Engineer: The target, a four-helix bundle protein, is: MAYQDLAERLEDFAAEIIKLYAVMPKSYAGQYLAQQLIRSACSSALNYGEALGAGTKKDRINKLRISLKELRESLRNLNIQKKADLINMSDCERLVKENDELIRIVVTLIKNSDGE

The starting minibinder is: MPSEMDRRVAEVVKAEFAAVGLDVREDDMAMARADDTYYLQFTVRRPDGSTYSPGVSVVVDADGEPRLRSPPRVR

The predicted pose of the binder on its target:
Amino acid sequence: MAYQDLAERLEDFAAEIIKLYAVMPKSYAGQYLAQQLIRSACSSALNYGEALGAGTKKDRINKLRISLKELRESLRNLNIQKKADLINMSDCERLVKENDELIRIVVTLIKNSDGE
Amino acid sequence: MPSEMDRRVAEVVKAEFAAVGLDVREDDMAMARADDTYYLQFTVRRPDGSTYSPGVSVVVDADGEPRLRSPPRVR
Repeated sequence: MAYQDLAERLEDFAAEIIKLYAVMPKSYAGQYLAQQLIRSACSSALNYGEALGAGTKKDRINKLRISLKELRESLRNLNIQKKADLINMSDCERLVKENDELIRIVVTLIKNSDGE
Repeated sequence: MPSEMDRRVAEVVKAEFAAVGLDVREDDMAMARADDTYYLQFTVRRPDGSTYSPGVSVVVDADGEPRLRSPPRVR
């Protein structure tokens, strides 16, 4: 059963990306984008985890913003790979859908935390 | 304007945390809904006045009842 809390959901997203690259692409461009995608997805999950431990609302929001930035980077990465035919269409659509939903959730948490 | 379900979710969280001595600051509660799940972050105040910021999820079941997925833990 898939975990439902956001921290676990972000970890699962990063893990899915790591598993996708159990065999690295042969091309330089494929390898470059795979490495960057793993980095951004992992960084998003880790920064969200830092938000859970934040001692102030300001620190919490700052960590959420970093997590969001990394999710947006991973979404752009996936879209570049799609345009360059570097990723299986089925995998890309599944990951983009999840990436987009994660962005929407984090944006909403930031906006509701700000109260502005 | 918050939906009725939004208010019910907030009340469930407040009640569960109050039951273990933790005061949820409602003006600091953020929630985001995706499908049947609410993701919340907020500040709680311990009896000694110190605070921390948990993140929790509330699942709305098939009968429309919101349920905190994991009980709060007092630390």

Where does it sit?

Analyst: Its strands lie against the target's helices, around Arg60 and from Glu101 to Ser113, and reach the target's N-terminal residues. All structures and binding changes here are computed predictions, not observations. Each variant is compared with the reference, the best design so far.

Engineer: Can the T37L, S57Y variant out-bind the starting design?

Analyst: No, it is predicted to fall short. Binder Thr37 makes no steady contact, and Ser57 only grazes target Gln4 and Asp5. Tyrosine may crowd that spot, but the variant has no reliable pose to check.

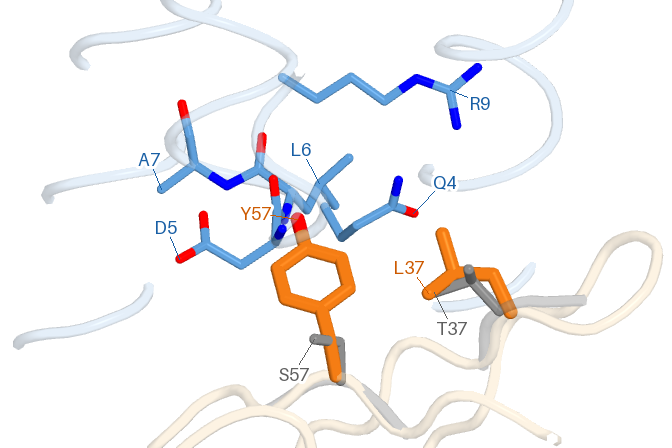
S57Y and T37L overlaid on the reference pose near target Gln4 and Asp5, with old side chains gray, new ones orange and target residues blue. Throughout, dashed lines are the polar contacts of just the one model drawn; the text counts only contacts that most of the models share.

Engineer: Characterise the effect of D28Q with R69Q.

Analyst: Neutral: predicted binding is about the same. Binder Gln28 trades aspartate's salt bridge with target Arg60 for a backbone hydrogen bond, and binder Thr43 loses its bond to that arginine. Gln69 keeps target Tyr3 but loses Gln4. Neither original charge seems essential, and the reference stays.

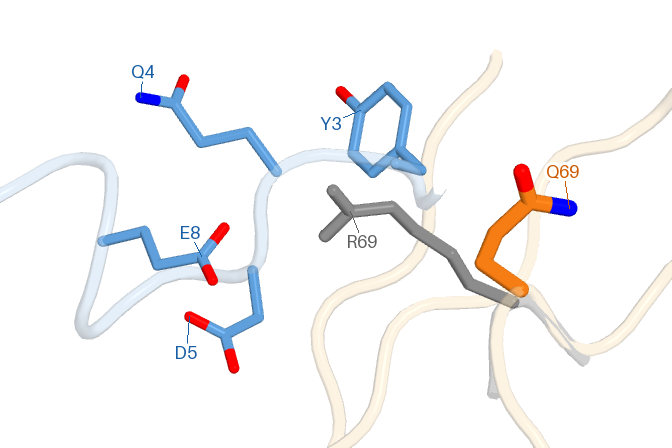
R69Q beside target Tyr3 and Gln4.

Engineer: Is binding diminished in the A34M, Y39K variant?

Analyst: Yes, the model expects weaker binding, with no trustworthy pose. In the reference, binder Ala34 touches target Ile105, while Tyr39 packs against Asp5, Leu6 and Ile105 and hydrogen-bonds to Arg9. Lysine would remove the ring and bring positive charge near that arginine, though methionine may also contribute.

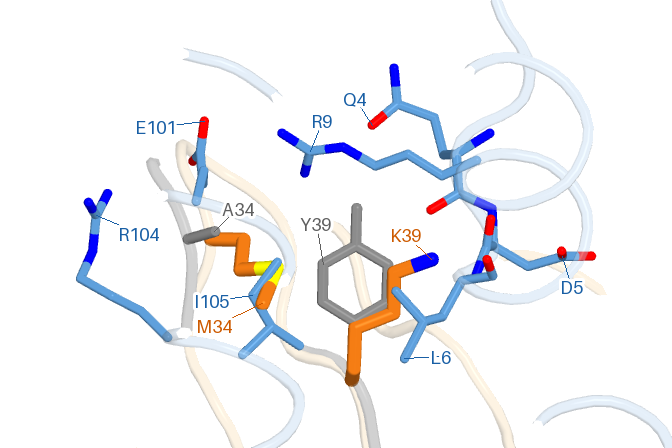
Y39K and A34M overlaid on the reference pose near target Arg9 and Ile105.

Engineer: Can S57A alone out-bind the reference?

Analyst: Yes, it is predicted to, and it becomes the reference. Binder Ala57, on the third strand, rests against target Asp5, which serine only brushed, although binder Asp28 loses target Lys57. A small side chain without a hydroxyl may settle closer.

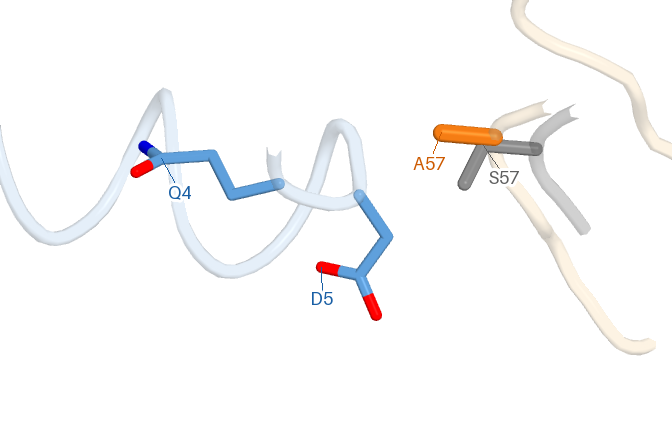
S57A beside target Gln4 and Asp5.

Engineer: Characterise the effect of A30E with F42Y.

Analyst: Unfavourable: predicted binding suffers. Binder Ala30 sits against target Asn112 and Ser113, and Phe42 hardly reaches Arg60. Glutamate may be costly to bury against that helix, but without a dependable pose the cause is uncertain.

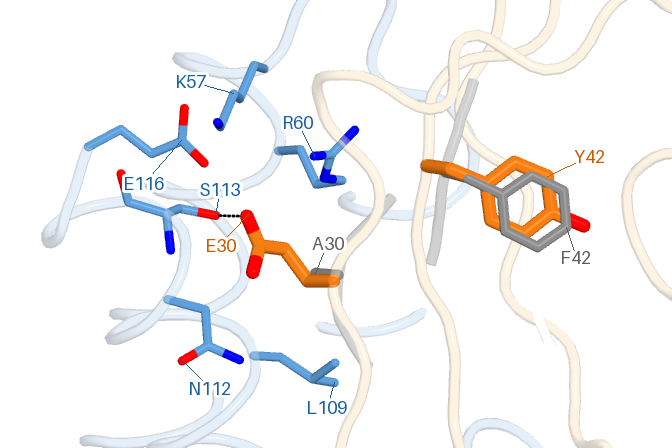
A30E and F42Y near target Arg60, Asn112 and Ser113.

Engineer: Is binding diminished in the Q41I, F42I variant?

Analyst: No, predicted binding is greatly enhanced, making this the reference. On the binder's second strand, Gln41 touched only target Arg60, whereas Ile41 also reaches Tyr48, Leu52 and Leu64. Ile42 makes no steady contact, and binder Thr43 loses its hydrogen bond to Arg60. Covering that hydrophobic patch plausibly explains the gain, though the replacements are not separated.

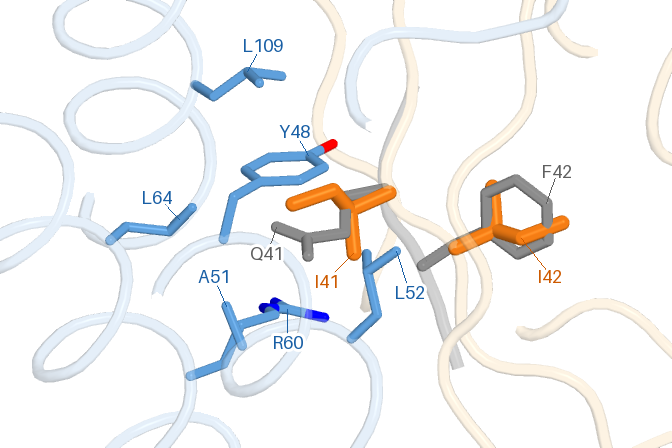
Q41I and F42I with target Tyr48, Leu52, Arg60 and Leu64.

Engineer: Can the A32W, S53M variant out-bind the reference?

Analyst: No, it falls far short in the prediction, without a credible pose. Binder Ala32, on the first strand, nestles against target Ile105, Thr108 and Leu109, while Ser53 skims Leu52 and Arg60. Tryptophan probably overfills alanine's space, though methionine is not cleared.

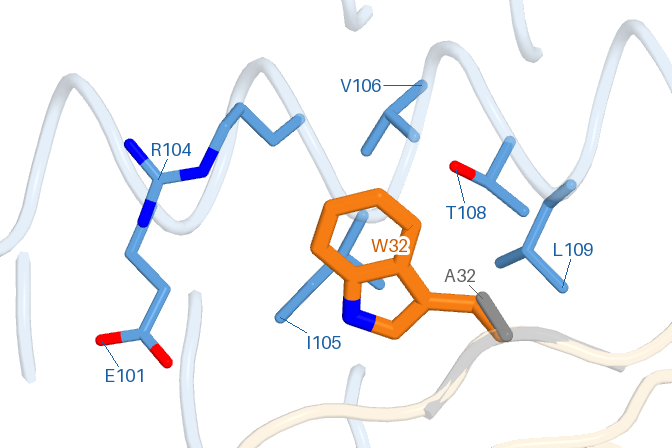
A32W overlaid on the reference pose near target Ile105, Thr108 and Leu109.

Engineer: Characterise the effect of Y39W with G55Y.

Analyst: Strongly unfavourable: computed binding drops sharply, and the pose is uncertain. Tryptophan removes the hydroxyl that binder Tyr39 offers target Arg9, and tyrosine adds a ring where Gly55 lies near target Asp5 and Leu52. Either enlargement could push the sheet away.

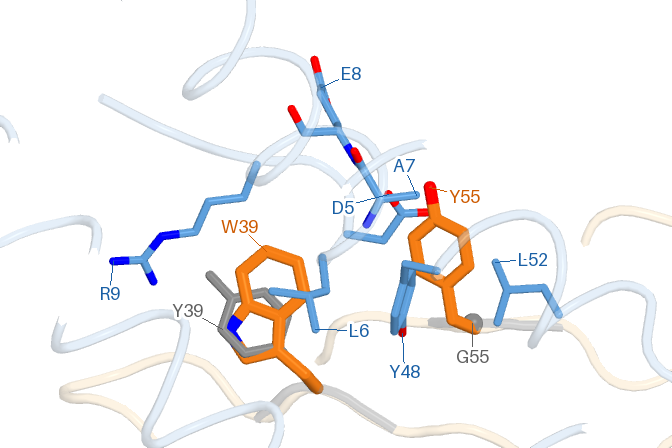
Y39W and G55Y overlaid on the reference pose near target Asp5, Arg9 and Leu52.

Engineer: Is binding diminished in the A30G, I41F variant?

Analyst: Yes, greatly, the model predicts. Binder Phe41 keeps isoleucine's partners and adds target Ala51, and binder Arg69 gains target Gln4. Gly30, however, gives up alanine's packing on target Asn112 and Ser113. Glycine may loosen the strand, or the ring may fit poorly despite touching more.

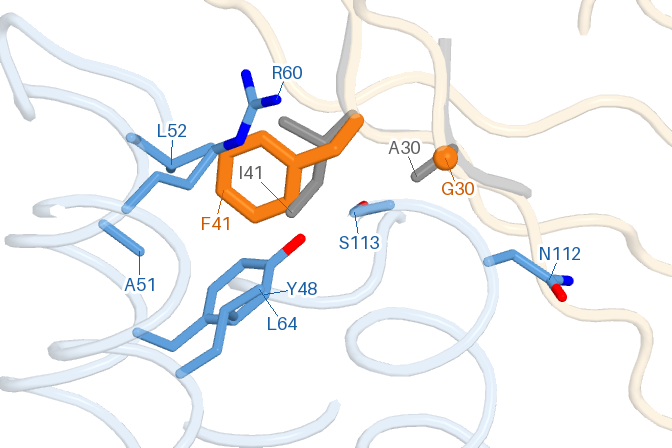
I41F and A30G with target Tyr48, Ala51, Leu52, Asn112 and Ser113.

Engineer: Can the A32I, A57P variant out-bind the reference?

Analyst: No, it is expected to bind far more weakly, and no clear pose emerges. Isoleucine adds bulk where binder Ala32 meets target Ile105, Thr108 and Leu109. Proline, near target Gln4 and Asp5, removes a backbone NH and could distort its strand. Either might be responsible.

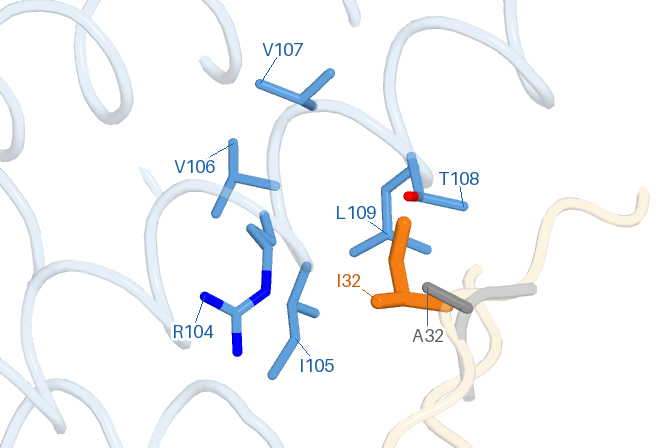
A32I overlaid on the reference pose near target Ile105, Thr108 and Leu109.

Engineer: Characterise the effect of Y39F with V56I.

Analyst: Neutral: modelled binding is essentially unaltered, so the reference stays. Binder Phe39 loses the hydrogen bond to target Arg9 but still packs against Asp5, Leu6 and Ile105. Binder position 56 makes no steady contact either way. The ring seems to matter more than its hydroxyl.

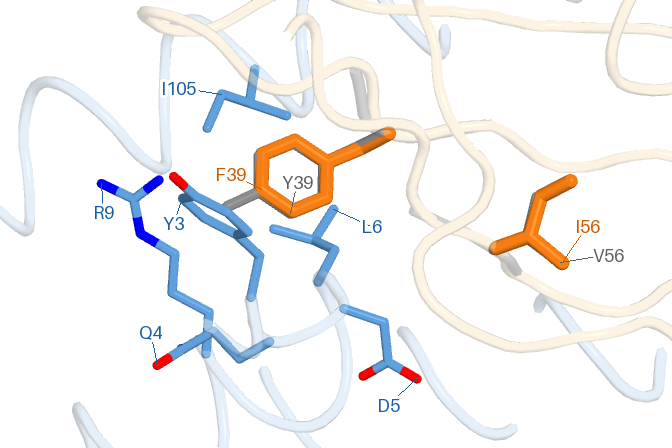
Y39F and V56I with target Asp5, Leu6, Arg9 and Ile105.

Engineer: Is binding diminished in the A30N, G55A variant?

Analyst: Yes, predicted binding is diminished. Binder Asn30 hydrogen-bonds to target Ser113 and the Leu109 backbone, and Ala55 presses on Asp5 and Leu52. However, position 30 loses target Asn112, and binder Ala32 loses Ile105. The new bonds may not repay the water they displace, or the added methyl may shift the sheet.

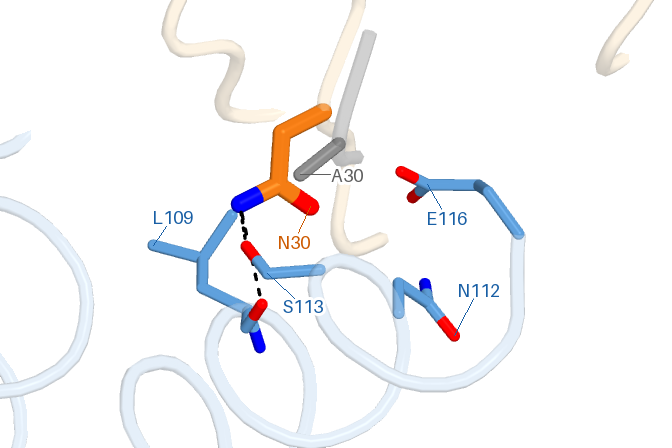
A30N beside target Leu109, Asn112 and Ser113.

Engineer: Can the D28E, A32I variant out-bind the reference?

Analyst: No, the prediction puts it far behind, with no reliable pose. Glutamate keeps the charge of binder Asp28, which pairs with target Arg60, and glutamine was tolerated there. Suspicion therefore falls on Ile32 crowding target Ile105, Thr108 and Leu109, although it never appears alone.

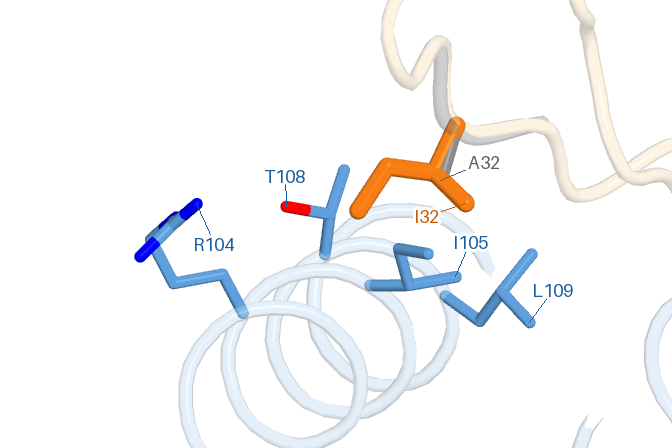
A32I overlaid on the reference pose near target Ile105, Thr108 and Leu109.

Engineer: Characterise the effect of A30V with D35R.

Analyst: Favourable: predicted binding improves, and this becomes the reference. Binder Val30 keeps target Asn112 and Ser113 and adds Leu109. In a binder loop, Asp35 faced the like charge of target Glu101, and Arg35 now forms a salt bridge with it, albeit near target Arg9. Both replacements could help.

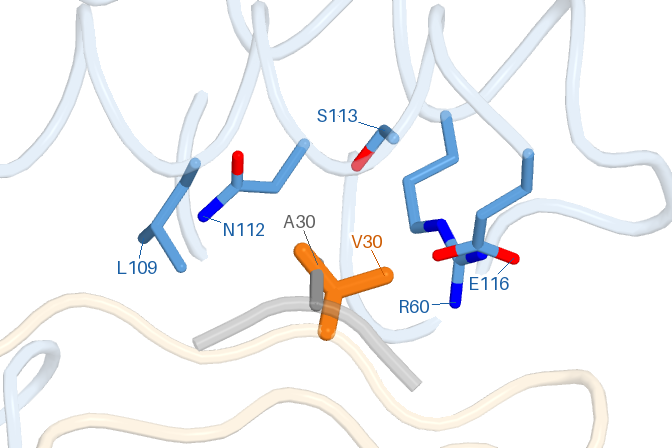
A30V beside target Leu109, Asn112 and Ser113.

Engineer: Is binding diminished in the V30S, R35G variant?

Analyst: Yes, the model expects a loss. Binder Ser30 trades valine's packing on target Leu109 for hydrogen bonds to its backbone and to Ser113, while Gly35 gives up the salt bridge with target Glu101. The added bonds apparently cannot make up for what is lost.

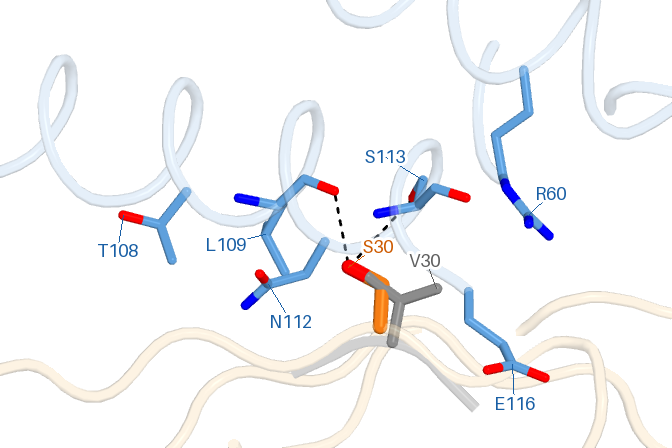
V30S beside target Leu109, Asn112 and Ser113.

Engineer: Can the S53V, P54A variant out-bind the reference?

Analyst: Yes, it is predicted to, and both replacements are kept. Binder Val53 packs against target Leu52, which serine only grazed, while Ala54, like proline, hardly reaches it. Binder Asp28 and Ile41 both lose target Arg60. Extra hydrophobic contact may outweigh that, though removing proline could also help the strand.

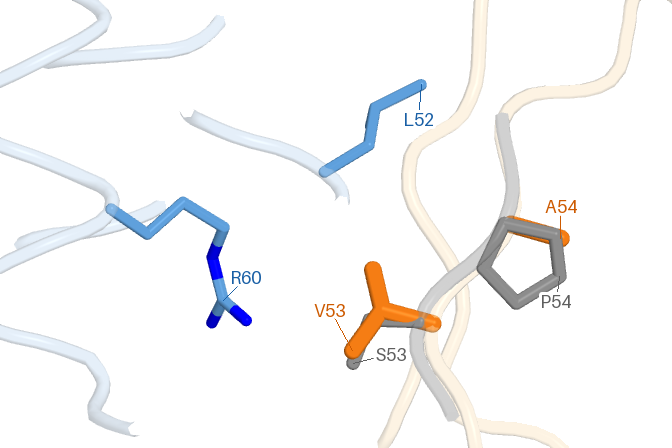
S53V and P54A with target Leu52 and Arg60.

Engineer: Which design comes out best overall?

Analyst: That last variant, carrying A30V, D35R, Q41I, F42I, S53V, P54A and S57A. It has a confidently modelled interface and is predicted to bind far better than the start: MPSEMDRRVAEVVKAEFAAVGLDVREDDMVMARARDTYYLIITVRRPDGSTYVAGVAVVVDADGEPRLRSPPRVR

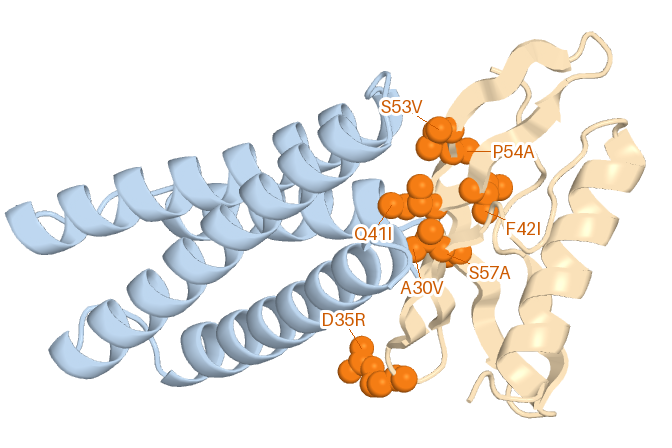
The final complex, target pale blue and binder pale orange, with side chains that differ from the start as orange spheres.

Engineer: What does this target want from a binder?

Analyst: The predictions favour compact hydrophobic side chains against its helices: Ile41 on target Tyr48, Leu52 and Leu64, Val53 on Leu52, and Val30 on Leu109, Asn112 and Ser113. They also favour small alanines at binder positions 32 and 57, tyrosine or phenylalanine at 39 against target Leu6 and Ile105, and arginine at 35 facing target Glu101. Binder Met31 adds a backbone hydrogen bond to target Asn112, while polar contacts with target Arg60 look dispensable.

They disfavour anything larger at binder positions 32 or 55, glycine or polar residues at 30, lysine or tryptophan at 39, phenylalanine at 41, and tyrosine or proline at 57. Each of those warnings comes from paired replacements, so the individual blame remains an inference.